# Reviewing a nanobody against a DUF4258 domain-containing protein

Target, a DUF4258 domain-containing protein from Gemmataceae: MAQFLWIDWNQAKLAMHHLSTDEVEFAWEHRRDVAEWDEPEPGVESYGRVPNGRWVKIIWRHNGLGDEDLVFVITAYHVPVPPGRINH

Starting nanobody: QVQLQESGGGLVQAGGSLRVSCAASGRTDNILVMAWFRQAPGKEREFLAAMTQRGRALYGDSVRGRFTISRDYAKNSVDLQLDGLRPEDTAVYYCAARVVDIRYPLGTLKDYWGQGTQVTVSS

Co-folded model of the target and the binder:
Amino acid sequence: MAQFLWIDWNQAKLAMHHLSTDEVEFAWEHRRDVAEWDEPEPGVESYGRVPNGRWVKIIWRHNGLGDEDLVFVITAYHVPVPPGRINH
Amino acid sequence: QVQLQESGGGLVQAGGSLRVSCAASGRTDNILVMAWFRQAPGKEREFLAAMTQRGRALYGDSVRGRFTISRDYAKNSVDLQLDGLRPEDTAVYYCAARVVDIRYPLGTLKDYWGQGTQVTVSS
Repeated sequence: MAQFLWIDWNQAKLAMHHLSTDEVEFAWEHRRDVAEWDEPEPGVESYGRVPNGRWVKIIWRHNGLGDEDLVFVITAYHVPVPPGRINH
Repeated sequence: QVQLQESGGGLVQAGGSLRVSCAASGRTDNILVMAWFRQAPGKEREFLAAMTQRGRALYGDSVRGRFTISRDYAKNSVDLQLDGLRPEDTAVYYCAARVVDIRYPLGTLKDYWGQGTQVTVSS
């Protein structure tokens, strides 16, 4: 499974938004990817539900130094409703 | 602003063991992952192992089962135990750290590299 890179910096951002790392990992594993970009920094915008059913938006990127599947969550926060369509 | 210092390289006979260490200093609380690579002359730099901040170890296919990455709390270092060494393991071994620049909300990353430590395995 994916290995998540948690440090104080991104955990603090989640805590500001009243999310735990477990909730974000759950939402990420059941996510719908909506956008992906390379500039100014690489990122993926995804949406998923936490266990209590609320939608969260997740901004993250792949972060392997080799071939490993490492997931760096930049931030995440609750949203009322995700976008209704996917443009990928 | 992270400085990496490798140590522990040297000359060893085939079948032998060495332990290489990477001490990190500076703003180490923003390190996402530390890793070991190696580079033999004329070859590309090869991933060996990585250690995440939460202590998860990851290994490259070519060294799985022979090399062990670990954290040394007393030295504030990430170490690579090299067992069952073969002449083809001869290379410069490099420590790397991928660090988030916390000044930027987008999670800008910087990679820091040590100067490397030579491992030479004689037949």

The site combines a stretch near the target's N-terminus, from Q3 to K13, with the strand residues R61 and F72 and the loops around E41 and L65. In the starting design, the binder's CDR1 and CDR2 cover target L5 and I7, framework residues meet L65 and G66, and CDR3 reaches across W9, F72, R61 and E41.

Every structure here is a prediction, and every effect on binding comes from a model's assessment of the interface, with nothing measured. Numbering is sequential along each chain and follows no antibody scheme. All replacements are in the binder, and each candidate is compared with the parent, the best design up to that point.

## T52->I and L58->K

These two CDR2 replacements leave the binder's predicted hold on the target looser than the parent's. Position 52 rests against target L5 as either threonine or isoleucine. Binder L58 lies against target Q3, E68 and L70, whereas lysine keeps Q3, forms a salt bridge with E68 and gives up L70.

Elsewhere, binder F37 picks up target G66, but binder R54 loses its contact with W6 and its hydrogen bond to Q11. The salt bridge may be too little to repay these losses, though the two replacements cannot be judged separately.

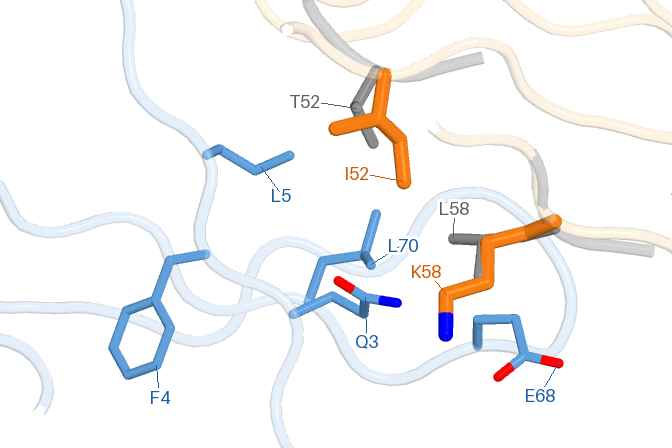
T52->I and L58->K near target Q3, L5, E68 and L70, with old side chains in gray, new ones in orange and target residues in blue. Here and below, any dashes link polar atoms that lie close in one sampled model; the text counts only contacts that most of the models share.

## L106->Y and G107->E

Put simply, this CDR3 pair is predicted to make the binder stick far less tightly. In the parent, L106 sits against target P40 and E41, and the backbones of both L106 and G107 hydrogen-bond to target R61. The candidate has no reliable placement on the target, so its contacts cannot be read. Adding a ring and a charged side chain may crowd a stretch that depends on a close backbone approach.

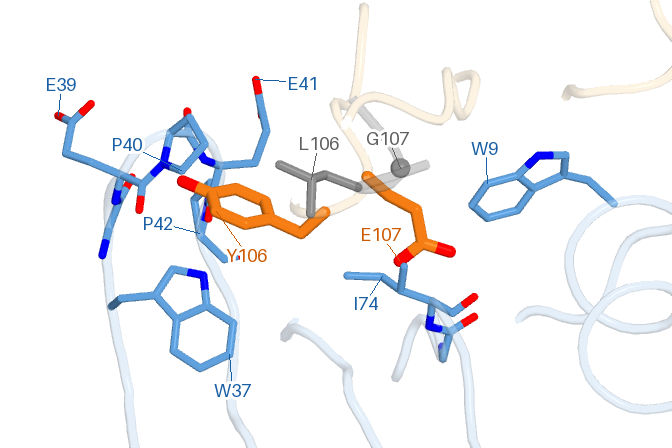
L106->Y and G107->E, overlaid on the parent's pose, near target W9, P40, E41 and I74.

## G107->M

Predicted affinity for the G107->M candidate goes down sharply, and the model finds no convincing pose. This time the glycine, whose backbone bonds to target R61, is the only residue changed. Methionine is flexible and uncharged, so the likely difficulty is simply having a side chain here. Glycine fits tight spaces and permits backbone angles that other residues resist.

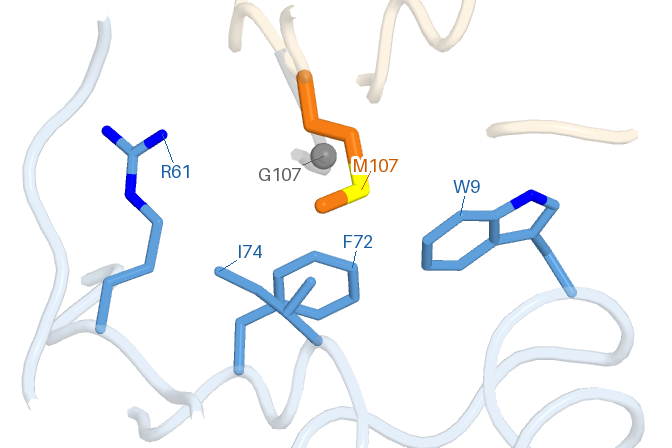
G107->M among target W9, R61, F72 and I74.

## G107->D

Computed for G107->D: much weaker binding to the target, again without a dependable pose. Aspartate could in principle pair with target R61, but there is no sign of such a benefit. With a short acid faring like a long hydrophobe, space or backbone shape seems to matter more than charge at this position.

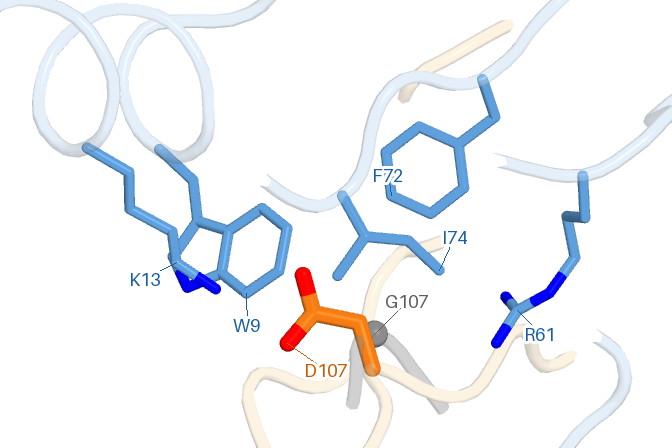
G107->D, overlaid on the parent's pose, near target W9, K13, R61 and F72.

## T108->Y

T108->Y in CDR3 leaves the modelled hold on the target about as it was. Threonine both touches target E41 and hydrogen-bonds to it, and tyrosine keeps only the touch. Binder L106 also loses E41, while binder F47 gains target L65 and binder R56 forms a hydrogen bond to Q3. Either these shifts balance or the bond to E41 contributes little. The starting design remains the parent.

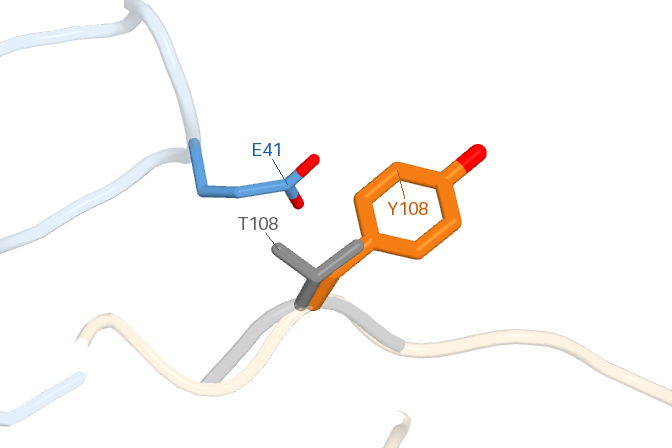
T108->Y beside target E41.

## V100->Y and I102->Y

With these two CDR3 tyrosines, the binder is expected to stick much less tightly. The parent's V100 nestles among target I7, W9 and F72, and I102 leans on W9. No trustworthy arrangement emerges for the candidate. Compact aliphatic side chains suit this hydrophobic patch, and two large rings plausibly overfill it, although either one could be responsible.

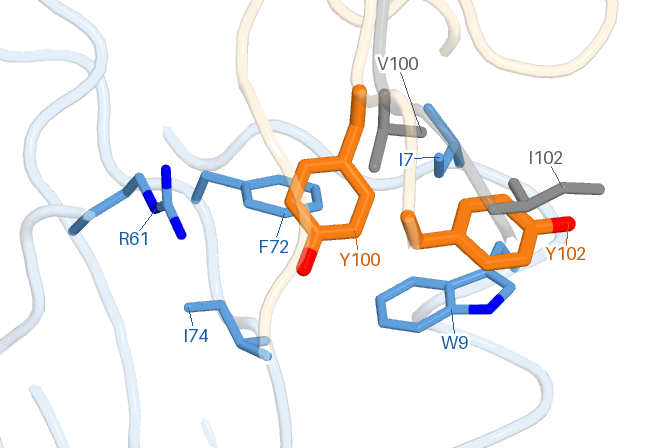
V100->Y and I102->Y near target I7, W9, R61 and F72.

## I102->T

Predicted affinity for I102->T stays about the same. Threonine keeps isoleucine's contact with target W9, and binder R54 gains a salt bridge to target E25 with no evident net benefit. Both side chains branch at the beta carbon, which suggests that a compact shape is enough here even when it is partly polar. The replacement is not carried forward.

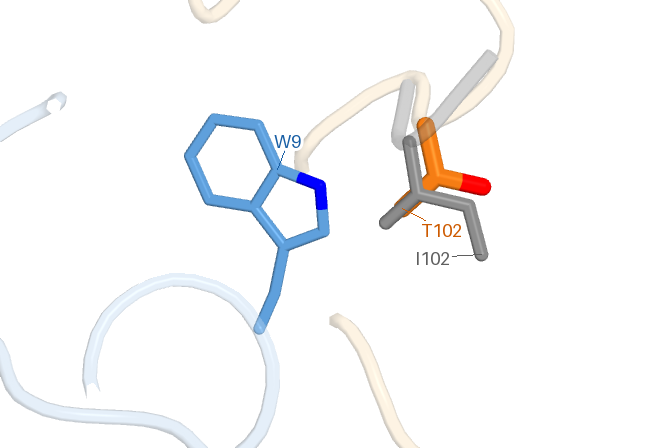
I102->T beside target W9.

## Y104->A and T108->F

Computed for this CDR3 pair: weaker binding. Binder Y104 only grazes target W9, and alanine makes no lasting contact. F108 lies against target P40 and E41 but cannot make threonine's hydrogen bond. Binder V100 also loses target I7, and L106 loses E41.

Since tyrosine at 108 is tolerated, one possibility is that Y104 helps support the loop's shape. Neither replacement is tested alone, so that remains an inference.

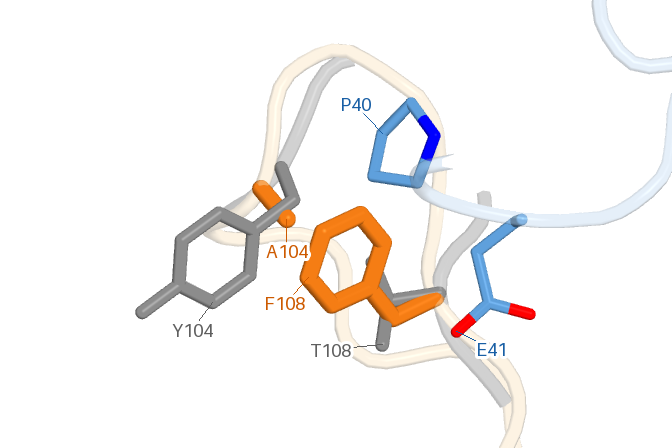
Y104->A and T108->F, shown with target P40 and E41.

## L58->V and I102->V

The two valines leave the predicted hold tighter than the parent's. In CDR2, V58 meets the same target residues as leucine, namely Q3, E68 and L70. In CDR3, V102 stays against target W9.

The contacts therefore do not explain the gain. Each side chain is one carbon smaller and still hydrophobic, which may let the surfaces settle together more easily, but the credit belongs to the pair. This candidate becomes the parent.

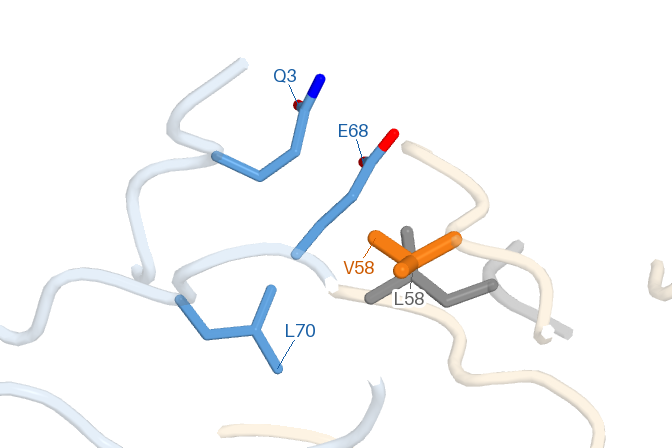
L58->V beside target Q3, E68 and L70.

## R98->N and V102->F

Put simply, these CDR3 replacements make the modelled binder stick far less tightly. The parent's R98 hydrogen-bonds to both the backbone and the side chain of target N63, while V102 touches W9. The candidate's position on the target is too uncertain to interpret. Asparagine may be too short to reach N63, and phenylalanine may crowd W9, as is suspected of tyrosine at 102. Either could account for the result.

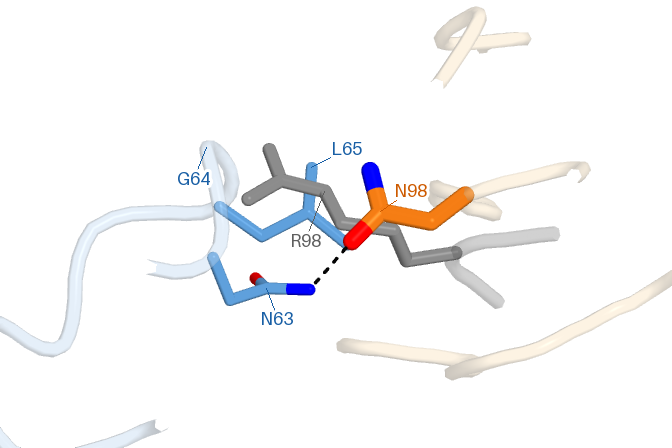
R98->N near target N63, G64 and L65.

## Y59->L and G107->S

Predicted affinity for this pair falls steeply, and no credible pose is found. In the current parent, Y59 in CDR2 just brushes target D67, and G107 lies at the edge of contact with target W9, R61, F72 and I74. Given the earlier results at 107, even serine may be too much for this spot, though Y59->L could also contribute. A residue with only faint contacts can still be hard to replace.

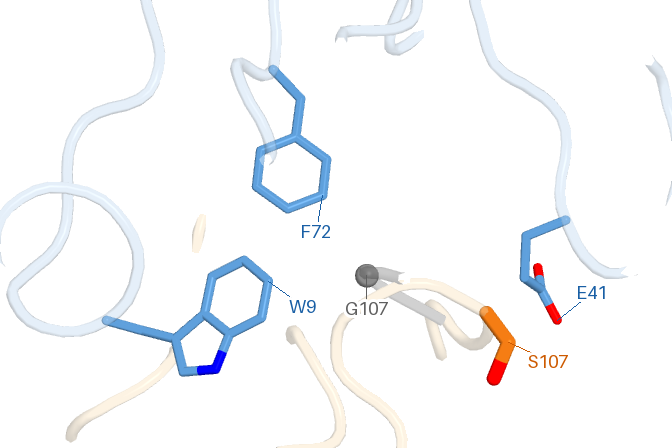
G107->S, overlaid on the parent's pose, near target W9, E41 and F72.

## L32->M and R98->H

Computed for L32->M with R98->H: far weaker binding, with no well-defined complex. The parent's L32, in CDR1, fits against target L5, I7 and F72, and R98 supplies the hydrogen bonds to N63. Methionine stays hydrophobic but lacks leucine's branching, while histidine lacks arginine's reach. Both candidates that remove R98 fare badly, which points toward that residue, but each carries a second replacement.

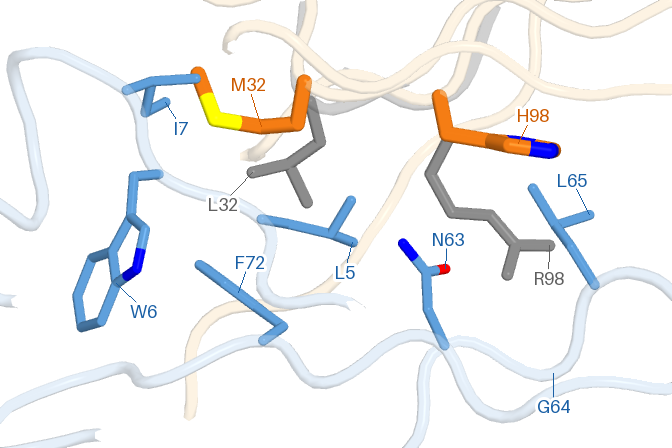
L32->M and R98->H, overlaid on the parent's pose, near target L5, I7, N63 and F72.

## N30->H and L109->R

These replacements loosen the predicted hold on the target. N30 in CDR1 skims target I7 and W9, and histidine keeps no consistent contact. L109 in CDR3 rests on target R61 and F72. Arginine leaves F72, forms a salt bridge with E41 and lies along P42, R61 and N63, bringing its positive charge close to that of R61.

Binder V33 gains target L70, and the L106 backbone gains a hydrogen bond to R61. However, binder L32 loses L5, R54 loses a hydrogen bond to T21, and R98 loses one to N63. Lost hydrophobic contact and charge repulsion plausibly outweigh the salt bridge, although N30->H may share the cost.

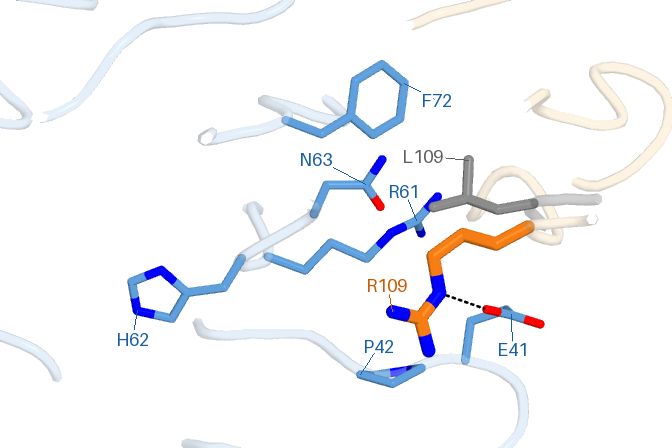
L109->R among target E41, P42, R61, N63 and F72.

## A35->T and Y59->F

With A35->T in CDR1 and Y59->F in CDR2, the binder is predicted to stick much more tightly. The old residues make only marginal contact, A35 with target L65 and Y59 with D67, and neither new residue touches the target consistently.

Elsewhere, binder F47 gains target D67 and R56 hydrogen-bonds to Q3, while V33 loses L65 and binder R98 comes near the like-charged target R61. These mixed shifts do not explain so large a gain. The pair may act indirectly, by adjusting how the binder supports its loops. Both replacements pass into the new parent.

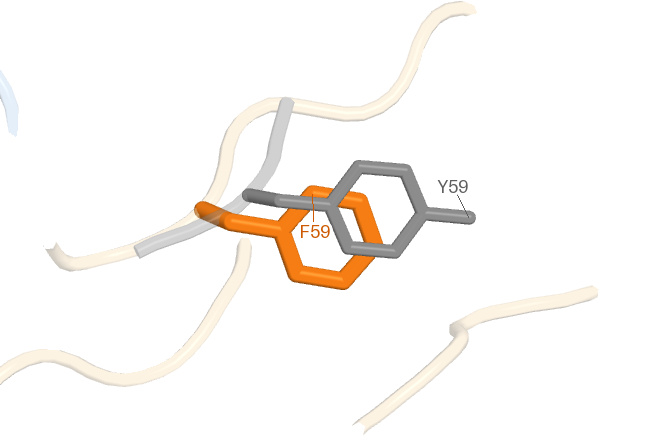
Y59->F, with no target residue close enough to be drawn.

## L32->I

Predicted affinity for L32->I goes up. Isoleucine meets the same target L5, I7 and F72 as leucine. Elsewhere, contacts are lost between binder F37 and target G66, V100 and I7, and W113 and L65, so the gain does not come from touching more residues. Moving the branch closer to the backbone may fit the hydrophobic patch better or steady CDR1. This candidate becomes the parent.

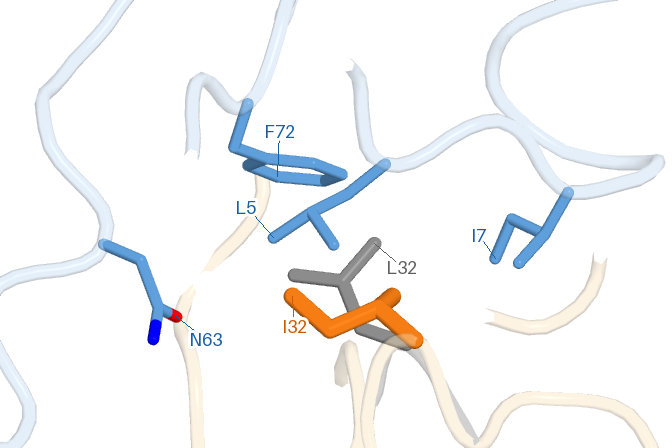
L32->I near target L5, I7, N63 and F72.

## I32->W and Q53->F

Computed for these two aromatic replacements: much weaker binding. The parent's I32 occupies the patch of target L5, I7 and F72, and Q53 in CDR2 also leans on I7. The model cannot place the candidate with any assurance. Both rings would have to fit around I7, so crowding is a reasonable guess, without showing which is at fault. The parent is retained.

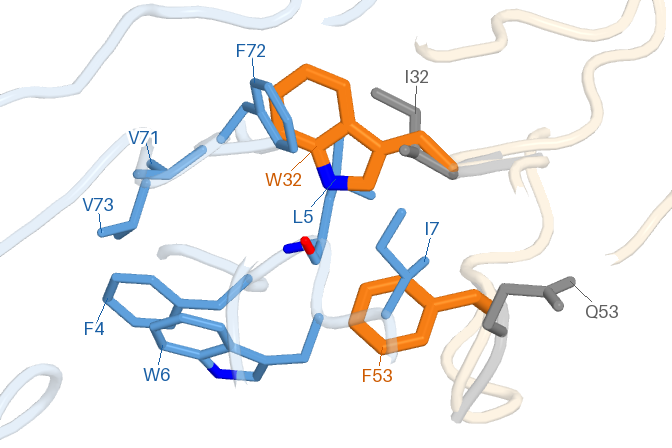
I32->W and Q53->F, overlaid on the parent's pose, near target L5, W6, I7 and F72.

## The resulting design

The best design carries L32->I, A35->T, L58->V, Y59->F and I102->V. It is predicted to bind far better than the starting nanobody, and its interface is modelled with confidence.

Final nanobody: QVQLQESGGGLVQAGGSLRVSCAASGRTDNIIVMTWFRQAPGKEREFLAAMTQRGRAVFGDSVRGRFTISRDYAKNSVDLQLDGLRPEDTAVYYCAARVVDVRYPLGTLKDYWGQGTQVTVSS

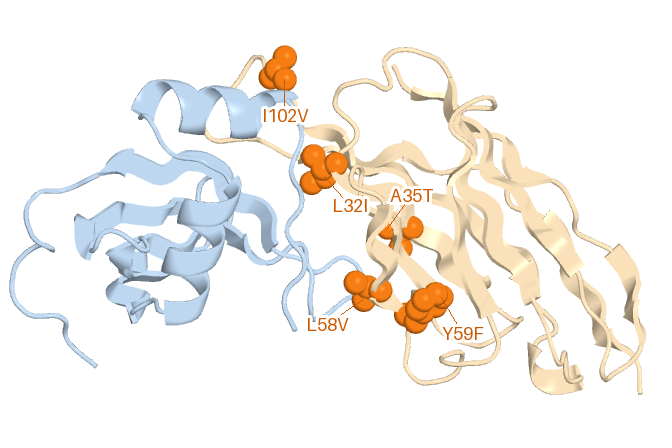
The whole final complex, with the target in pale blue, the binder in pale orange and side chains that differ from the start as orange spheres.

## What the predictions favor against this target

The predictions favor aliphatic side chains of modest size over the target's L5, I7, W9 and F72. Binder I32, V33, V100, V102 and L109 cover that surface, and V58 meets target Q3 and L70. Position 102 also accepts threonine. Binder framework residues F37 and F47 lie against the target loop from L65 to D67.

Around this core, the preferred design keeps long polar side chains that reach hydrogen-bond partners: binder R54 to target Q11 and T21, R56 to Q3, and R98 to N63. The backbone of binder P105 bonds to target K13. T35 and F59 are favored together despite making no steady contact, and position 108 tolerates either threonine or tyrosine.

The clearest thing to avoid is replacing binder G107. Large aromatics at 32, 53, 100 and 102 and shorter residues at 98 also look unfavorable, though they are only seen in paired replacements. Finally, both candidates that trade a leucine for a salt bridge, at 58 or 109, are predicted to bind more weakly, so the results favor keeping those positions hydrophobic.